# Fitting a minibinder to a VapC toxin

How does a small protein grip a surface where oily side chains lie among charged ones? Covering the nonpolar groups is favorable, but nearby charges and backbone groups may lose their water and need new partners. That is the problem at this site on a bacterial VapC family toxin from a type II toxin-antitoxin system.

Target sequence: MKEYLLDTHTFLWSVSEPSKLSEKASEIIRDVSNVLYLSSASVWEIVIKHSLNRLEKTRHIEDIREFINDCIVQLQVTPLAITVADVLELSKLPYIHKDPFDRILVAQARVHDLTIITKDSSISRYKVRMVW

Starting design, a 74-residue helical minibinder: SKEEKEEKELLERLDRLAKEIKKLRKEIEKVKDKKKRRKLLDKLYEVIFKYIITKQRLIGVRKIIEKEKEKEKQ

Predicted complex (target, then binder):
């Protein structure tokens, strides 16, 4: 059993465009023996960008709350709440890039000893495990 | 109405998709062959996506029906 943290785009691709996942990411996501986490930060990012019409993957979504809940239930992902300990870990991260959602995902992965499934090579600049 | 007919069709489709999801999940629990399990998982995720999108279309159709009923009251 291995535990992974989905980045926001990986989560959305796994639902709507699995062909955009790498072969390795697809194997990990589809292996029922793995535990897949979805951070509250990713949900927050999706909700904000959907409300601003800045997320192509959710343009056709009539009810973002129902969509997210359905994804969590049907894909059997485990929601991961953001704790004070998670946020405090940000103080240990170098200021490498500006995306606050990516930074909190890195912090959570470090606190919870998770490997991030992400295509974003900028994440590799942090001391965190990643796979794609 | 056209929208009410579409609503009924979408509800029937959702029922069929939900039953297929349950069937696939039970079958996946029983299968030990790695290749066969992978095929069932691929199918399961395809059906899950169809279910989620169909539900969103239903929500959209219901919003249209509700708006038309509110217009008739005004």
């Amino acid at each position: 059993m291995k535990e992974y943290l989905l980045d926001t785009h990986t989560f959305l691709w796994s639902v709507s465009e699995p062909s955009k996942l790498s072969e390795k990411a697809s194997e990990i996501i589809r292996d029922v023996s793995n535990v897949l986490y979805l951070s509250s930060a990713s949900v927050w990012e999706i909700v904000i960008k959907h409300s601003l019409n800045r997320l192509e993957k959710t343009r056709h979504i009539e009810d973002i709350r129902e969509f997210i809940n359905d994804c969590i239930v049907q894909l059997q992902v485990t929601p991961l709440a953001i704790t004070v300990a998670d946020v405090l870990e940000l103080s240990k991260l170098p200021y490498i890039h500006k995306d606050p959602f990516d930074r909190i995902l890195v912090a959570q992965a470090r606190v919870h000893d998770l490997t991030i499934i992400t295509k974003d090579s900028s994440i590799s600049r942090y001391k965190v495990r990643m796979v794609w | 109405s056209k929208e009410e007919k579409e609503e009924k069709e979408l509800l029937e489709r959702l029922d069929r998709l939900a039953k297929e999801i349950k069937k696939l999940r039970k079958e996946i629990e029983k299968v030990k062959d790695k290749k066969k399990r992978r095929k069932l998982l691929d199918k399961l995720y395809e059906v899950i996506f169809k279910y989620i999108i169909t539900k969103q279309r239903l929500i959209g159709v219901r919003k249209i029906i509700e708006k038309e009923k509110e217009k008739e009251k005004q």

All structures and effects described here are computed from models of the interface, and none is measured. Each variant is made from the working design, the best so far, and compared with it. Mutations are always in the binder.

## 1. p.Leu41Phe

Leu41, on the binder's second helix, only grazes target Arg30 and Val32. How does p.Leu41Phe change binding?

Result: It leaves predicted binding about as is. The ring rests against Arg30 without evident benefit, and Leu41 stays.

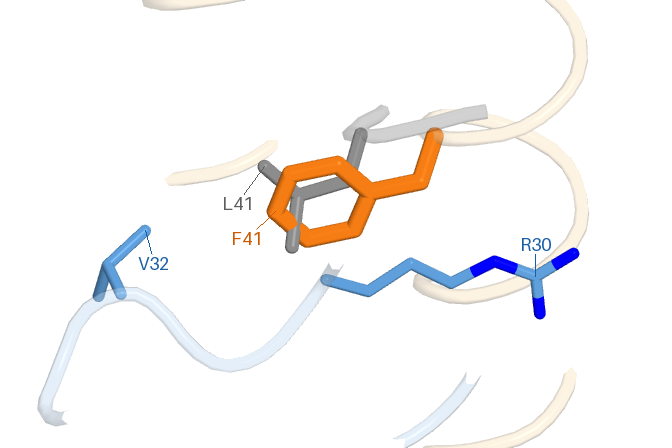
Close-up of p.Leu41Phe, with the old side chain gray, the new one orange, and target Arg30 and Val32 blue. Here and below, any dashes link polar atoms that lie close in one sampled model; the text follows the consensus of the predictions, so the two can differ.

## 2. p.Phe49Trp

Phe49, in the second helix, lies against target Val15 and Ser16. Is binding lost with p.Phe49Trp?

Result: No, a gain is predicted, and Trp49 joins the working design. It keeps both contacts and reaches target Phe67, probably because the larger ring fills more of this patch. Binder Arg38, Leu41 and Lys55 also gain contacts with target Ser26, Arg30 and Asp70, respectively.

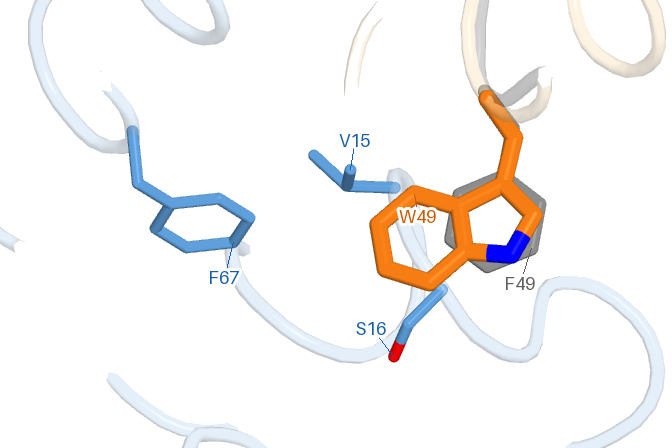
p.Phe49Trp with target Val15, Ser16 and Phe67.

## 3. p.Arg25His

From the first helix, Arg25 hydrogen-bonds to the side chain and backbone of target Gln74. Would p.Arg25His be worth keeping?

Result: No, modelled binding declines, so Arg25 stays. Histidine makes no lasting contact and is presumably too short to reach. Binder Lys55 also loses its packing against target Asp70.

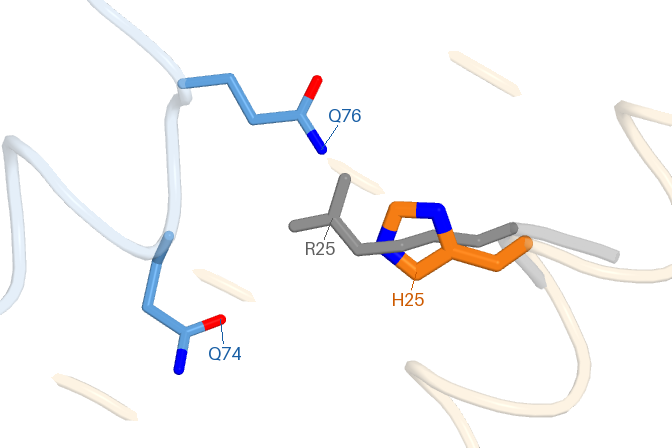
p.Arg25His with target Gln74 and Gln76.

## 4. p.Ile21Met/p.Leu41Ile/p.Lys55Met

Ile21, in the first helix, skims target Gln74, Leu41 rests on target Arg30, and Lys55 forms salt bridges with target Glu66 and Asp70. How does this variant compare with the working design?

Result: It is predicted to bind far more weakly, with no reliable placement, and is dropped. Losing the lysine's charge is a plausible cause, though the mutations cannot be separated.

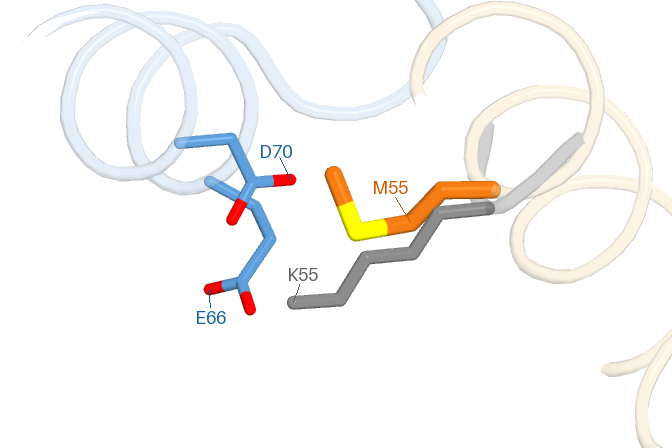
p.Lys55Met laid onto the earlier design's pose, with target Glu66 and Asp70.

## 5. p.Glu46Ala

Glu46, in the second helix, has no regular partner on the target. Suppose p.Glu46Ala is introduced: what happens to binding?

Result: Little change is predicted. Alanine finds no partner either, and the working design stands.

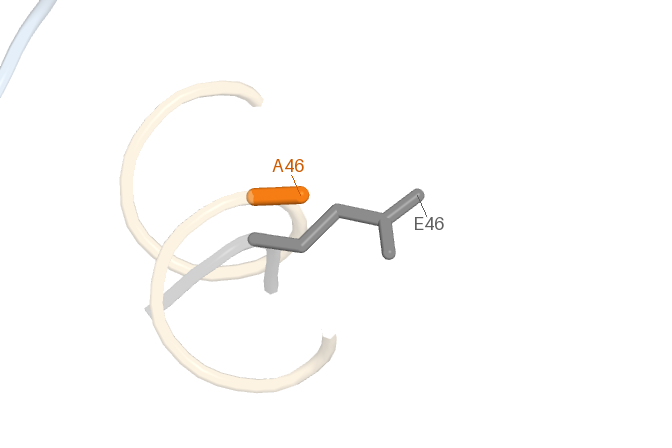
p.Glu46Ala, with no target residue near enough to draw.

## 6. p.Tyr51Phe

Tyr51, in the second helix, brushes target Gln74. Will p.Tyr51Phe let the binder engage more strongly?

Result: No, about as strongly in the model. Phenylalanine makes the same faint contact, suggesting that the hydroxyl adds little. Tyr51 remains.

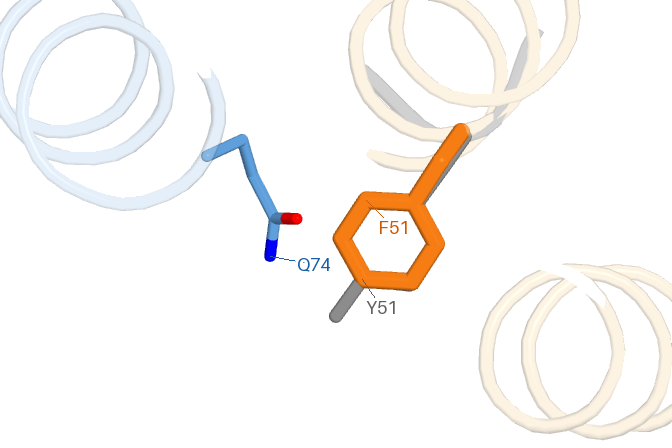
p.Tyr51Phe with target Gln74.

## 7. p.Arg25Phe/p.Leu41Val/p.Lys55Asp

Arg25 hydrogen-bonds to target Gln74, Leu41 leans on target Arg30, and Lys55 pairs with target Glu66 and Asp70. How does replacing them change binding?

Result: It severely erodes predicted binding, leaving no trustworthy pose, and the variant is discarded. Phenylalanine cannot supply arginine's hydrogen bonds, and aspartate may repel the target's acids, but neither effect is isolated.

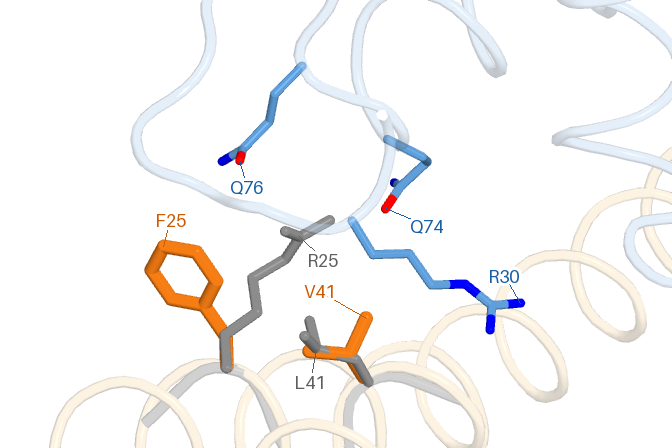
p.Arg25Phe/p.Leu41Val laid onto the earlier design's pose, with target Arg30, Gln74 and Gln76.

## 8. p.Gln56Tyr

Gln56, in the second helix, meets a target loop, lying against Ile61 and hydrogen-bonding to the backbone of Glu62 and Asp63. Is binding lost with p.Gln56Tyr?

Result: Yes, predicted binding declines steeply, and the binder's position becomes uncertain. A bulky ring probably cannot reproduce the amide's fit against the backbone. Gln56 stays.

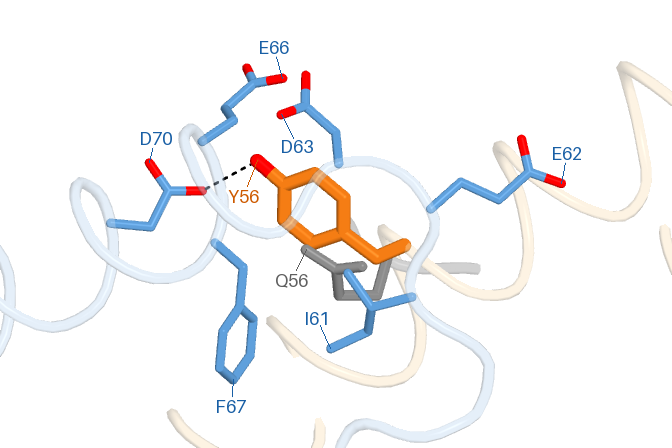
p.Gln56Tyr with target Ile61, Glu62, Asp63, Glu66, Phe67 and Asp70.

## 9. p.Leu41Phe/p.Ile53Met/p.Glu68Arg

Along the second helix, Leu41 rests on target Arg30, Ile53 just reaches target Ile61, and Glu68 has no stable contact. Would these mutations be worth keeping?

Result: Yes, computed binding improves, and all three are carried forward. Phe41 lies on Arg30, Met53 settles against Ile61, and Arg68 remains unengaged. Binder Tyr45 gains contact with target Pro18, while binder Arg38 loses its hydrogen bond to target Ser26. Methionine's longer, flexible chain may explain the gain, but it is not tested alone.

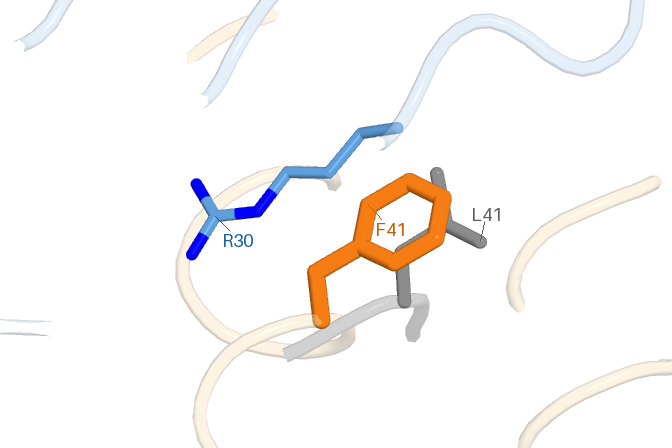
p.Leu41Phe with target Arg30.

## 10. p.Lys39Glu/p.Phe41His/p.Lys55Arg

Lys39 has no steady partner, Phe41 covers target Arg30, and Lys55 bridges target Glu66 and Asp70. How does this second-helix variant compare with the working design?

Result: It is expected to bind about as well and is not adopted. His41 keeps the packing, Arg55 keeps the salt bridges, and Glu39 stays uninvolved. Either positive side chain seems to serve at position 55.

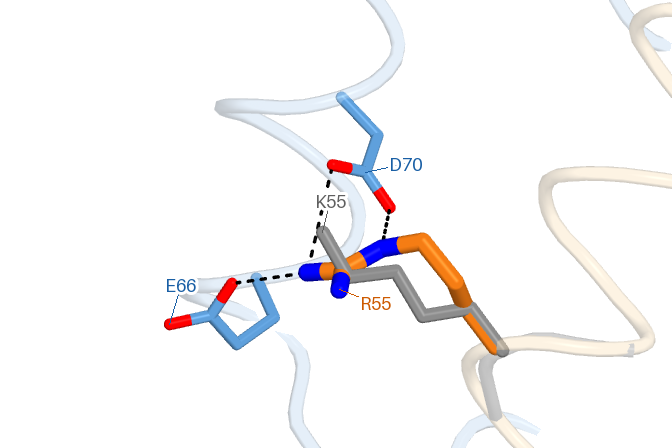
p.Lys55Arg with target Glu66 and Asp70.

## 11. p.Phe41Lys/p.Lys55Pro/p.Gln56Arg

Phe41 sits against target Arg30, Lys55 pairs with target Glu66 and Asp70, and Gln56 holds the target loop's backbone. Suppose all three are replaced: what happens?

Result: Predicted binding weakens drastically, no dependable pose emerges, and the variant is dropped. Any of the mutations could contribute: lysine brings like charge toward Arg30, proline removes salt bridges and tends to disrupt helices, and arginine may crowd the loop.

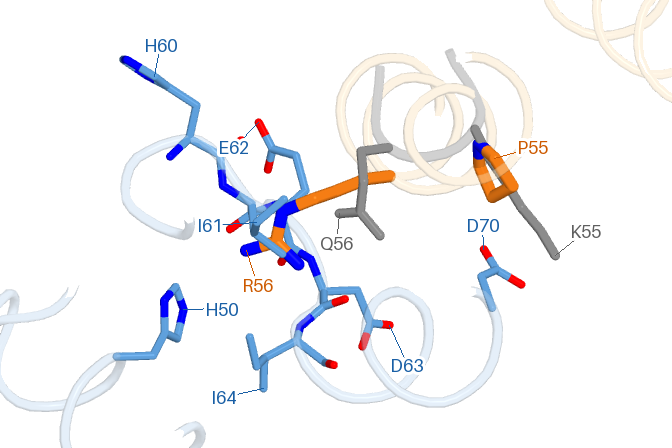
p.Lys55Pro/p.Gln56Arg laid onto the earlier design's pose, with target His50, His60 through Ile64, and Asp70.

## 12. p.Gln56Lys

Gln56 hydrogen-bonds to the backbone of target Glu62 and Asp63, both acidic residues. Will p.Gln56Lys let the binder engage more strongly?

Result: No, far less strongly by prediction, with no convincing placement. Gln56 is retained. Since tyrosine also fares badly, the loop appears to need the amide's size and bonding geometry, for which an opposite charge is no substitute.

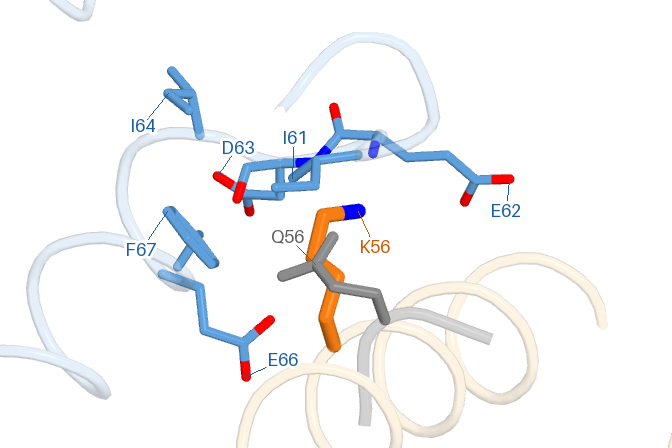
p.Gln56Lys with target Ile61 through Ile64, Glu66 and Phe67.

## 13. p.Ile59Leu

Ile59, in the second helix, nestles against target Glu62, Asp63 and Glu66. How does p.Ile59Leu change binding?

Result: It leaves modelled binding much as is, and Ile59 stays. Leucine still covers Asp63 and Glu66, which apparently suffices, although binder Tyr45 loses contact with target Pro18 and binder Lys63 loses its hydrogen bond to the Glu62 backbone.

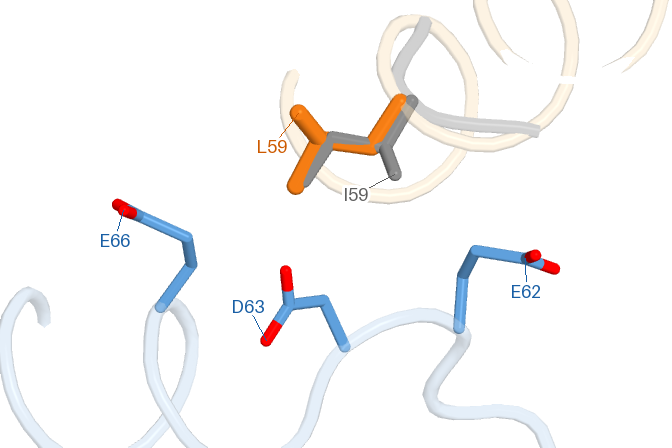
p.Ile59Leu with target Glu62, Asp63 and Glu66.

## 14. p.Ile21Leu/p.Phe41His/p.Arg68Leu

Ile21 grazes target Gln74, Phe41 lies on target Arg30, and Arg68 has no lasting contact. Is binding lost with these mutations?

Result: No, it is preserved in the model, and the working design is unchanged. Leu21 and Leu68 remain peripheral. His41 keeps the packing and adds a hydrogen bond to the Arg30 backbone; the contacts do not explain why this brings no gain.

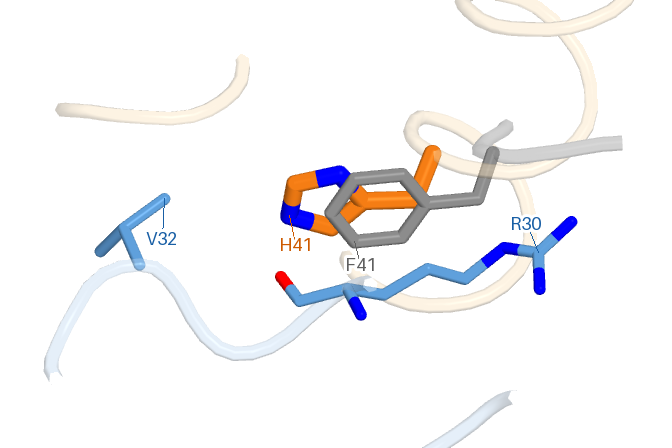
p.Phe41His with target Arg30 and Val32.

## 15. p.Ile59Asn

Ile59 presents a nonpolar side chain to target Glu62, Asp63 and Glu66. Would p.Ile59Asn be worth keeping?

Result: No, predicted binding declines sharply, so isoleucine remains. Binder Asn59 and Gln56 both hydrogen-bond to Glu66, but the packing at position 59 disappears, as does binder Lys63's bond to the Glu62 backbone. Leucine loses that bond too and is tolerated, so the missing nonpolar packing is the likelier cause. Even acidic residues offer carbon surfaces to cover.

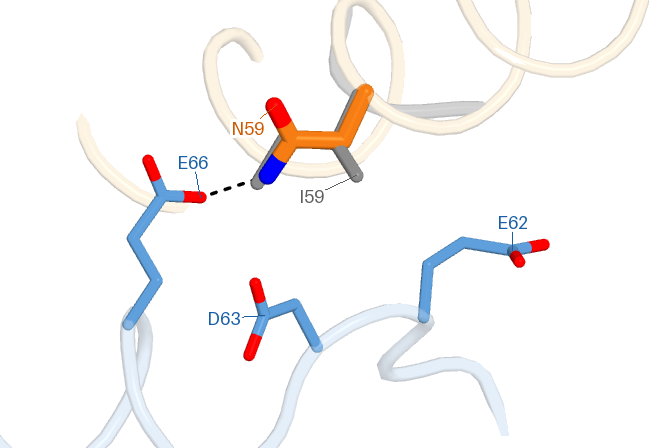
p.Ile59Asn with target Glu62, Asp63 and Glu66.

## 16. p.Lys34Arg/p.Phe41Tyr/p.Asp42Trp

Early in the second helix, Lys34 skims target Glu27, while Phe41 rests on target Arg30 and Asp42 forms a salt bridge with it. How does this variant compare with the working design?

Result: It is predicted to bind more weakly and is set aside. Arg34 gains a salt bridge with Glu27, and Tyr41 adds a hydrogen bond to the Arg30 backbone, but Trp42 merely brushes target Ser26. The lost pairing with Arg30 may outweigh those additions.

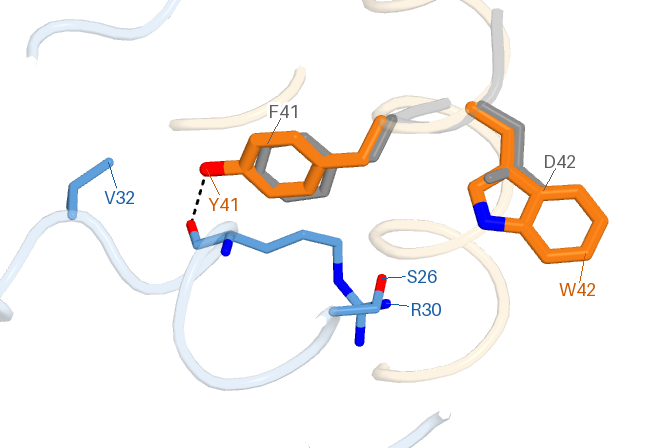
p.Phe41Tyr/p.Asp42Trp with target Ser26, Arg30 and Val32.

## 17. p.Asp33Ser

Asp33, in the loop between the binder's helices, makes no sustained target contact. Suppose p.Asp33Ser is introduced: what happens to binding?

Result: Hardly any change is expected. Serine likewise stays clear of the target, and Asp33 is kept.

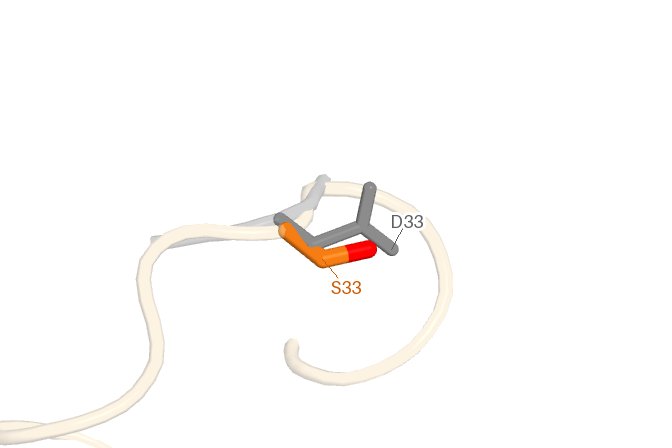
p.Asp33Ser, with no target residue near enough to draw.

## 18. p.Arg38Asp

Arg38, in the second helix, sits close to target Arg30. Will p.Arg38Asp let the binder engage more strongly?

Result: Yes, more strongly by prediction, and Asp38 enters the working design. It forms a salt bridge with Arg30, and binder Lys34 gains one with target Glu23. Reversing the charge likely turns repulsion between arginines into attraction.

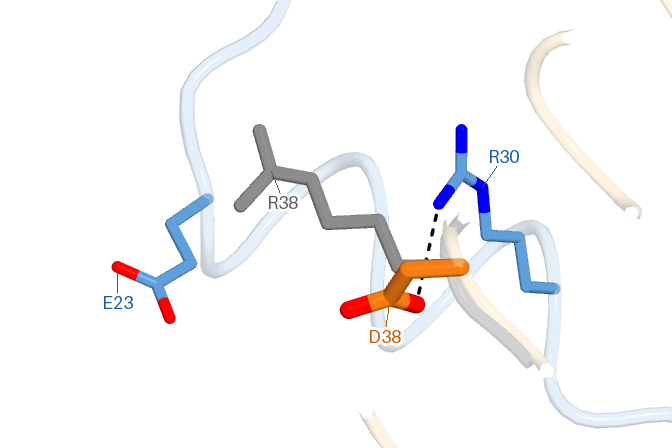
p.Arg38Asp with target Glu23 and Arg30.

## 19. p.Val61Thr

The binder's Val61, in the second helix, has no consistent target contact. How does p.Val61Thr change binding?

Result: It leaves computed binding essentially as is. The similarly shaped threonine also finds no partner and is not carried forward.

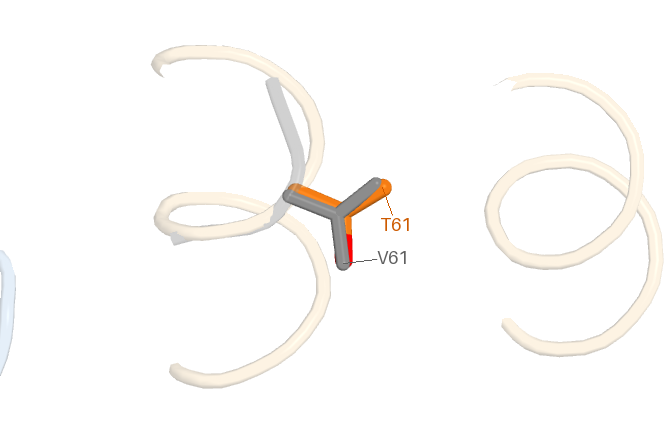
p.Val61Thr, with no target residue near enough to draw.

## Which design comes out best?

Variant 18, carrying p.Arg38Asp/p.Leu41Phe/p.Phe49Trp/p.Ile53Met/p.Glu68Arg, is predicted to bind far better than the starting design, and its interface is modelled with confidence.

Final sequence: SKEEKEEKELLERLDRLAKEIKKLRKEIEKVKDKKKRDKLFDKLYEVIWKYIMTKQRLIGVRKIIEKRKEKEKQ

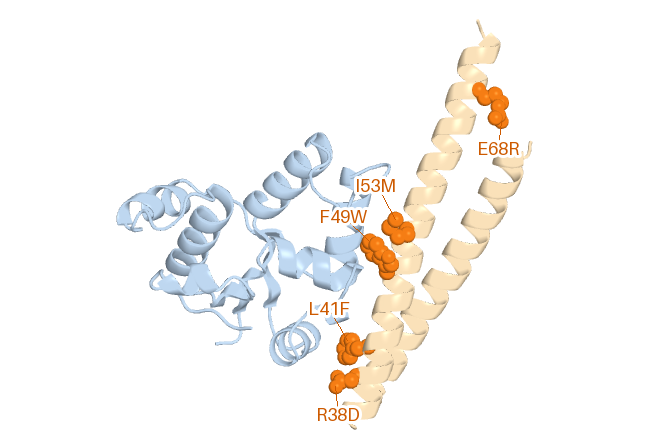
The final complex, with the target pale blue, the binder pale orange, and side chains that differ from the start as orange spheres.

## What does this target want from a binder?

The predictions favor a helix with a nonpolar center and matched polar groups on either side. At the center, tryptophan at binder position 49 spans target Val15, Ser16 and Phe67. Around it, binder Tyr45, Ile48, Ile52 and Met53 cover target residues including Pro18, Gln74, Cys71 and Ile61, though none of these four positions is varied alone.

Near target Arg30, the models favor aspartate at binder position 38 and probably at 42, with a packing residue such as phenylalanine or histidine at 41. From the first helix, a long hydrogen-bond donor, Arg25, suits target Gln74.

At the target's acidic end, they favor glutamine at binder position 56 to bond with the loop backbone, and isoleucine or leucine at 59. Lysine or arginine at 55 appears to suit target Asp70, although that evidence comes from combined mutations. Binder Lys63, never varied, pairs with target Glu62.

The predictions argue against histidine at 25, arginine at 38, tyrosine or lysine at 56 and asparagine at 59, and less certainly against removing the charges at 42 and 55. Single mutations away from the interface change little, and extra hydrogen bonds do not appear to repay the loss of good packing or a well-placed salt bridge.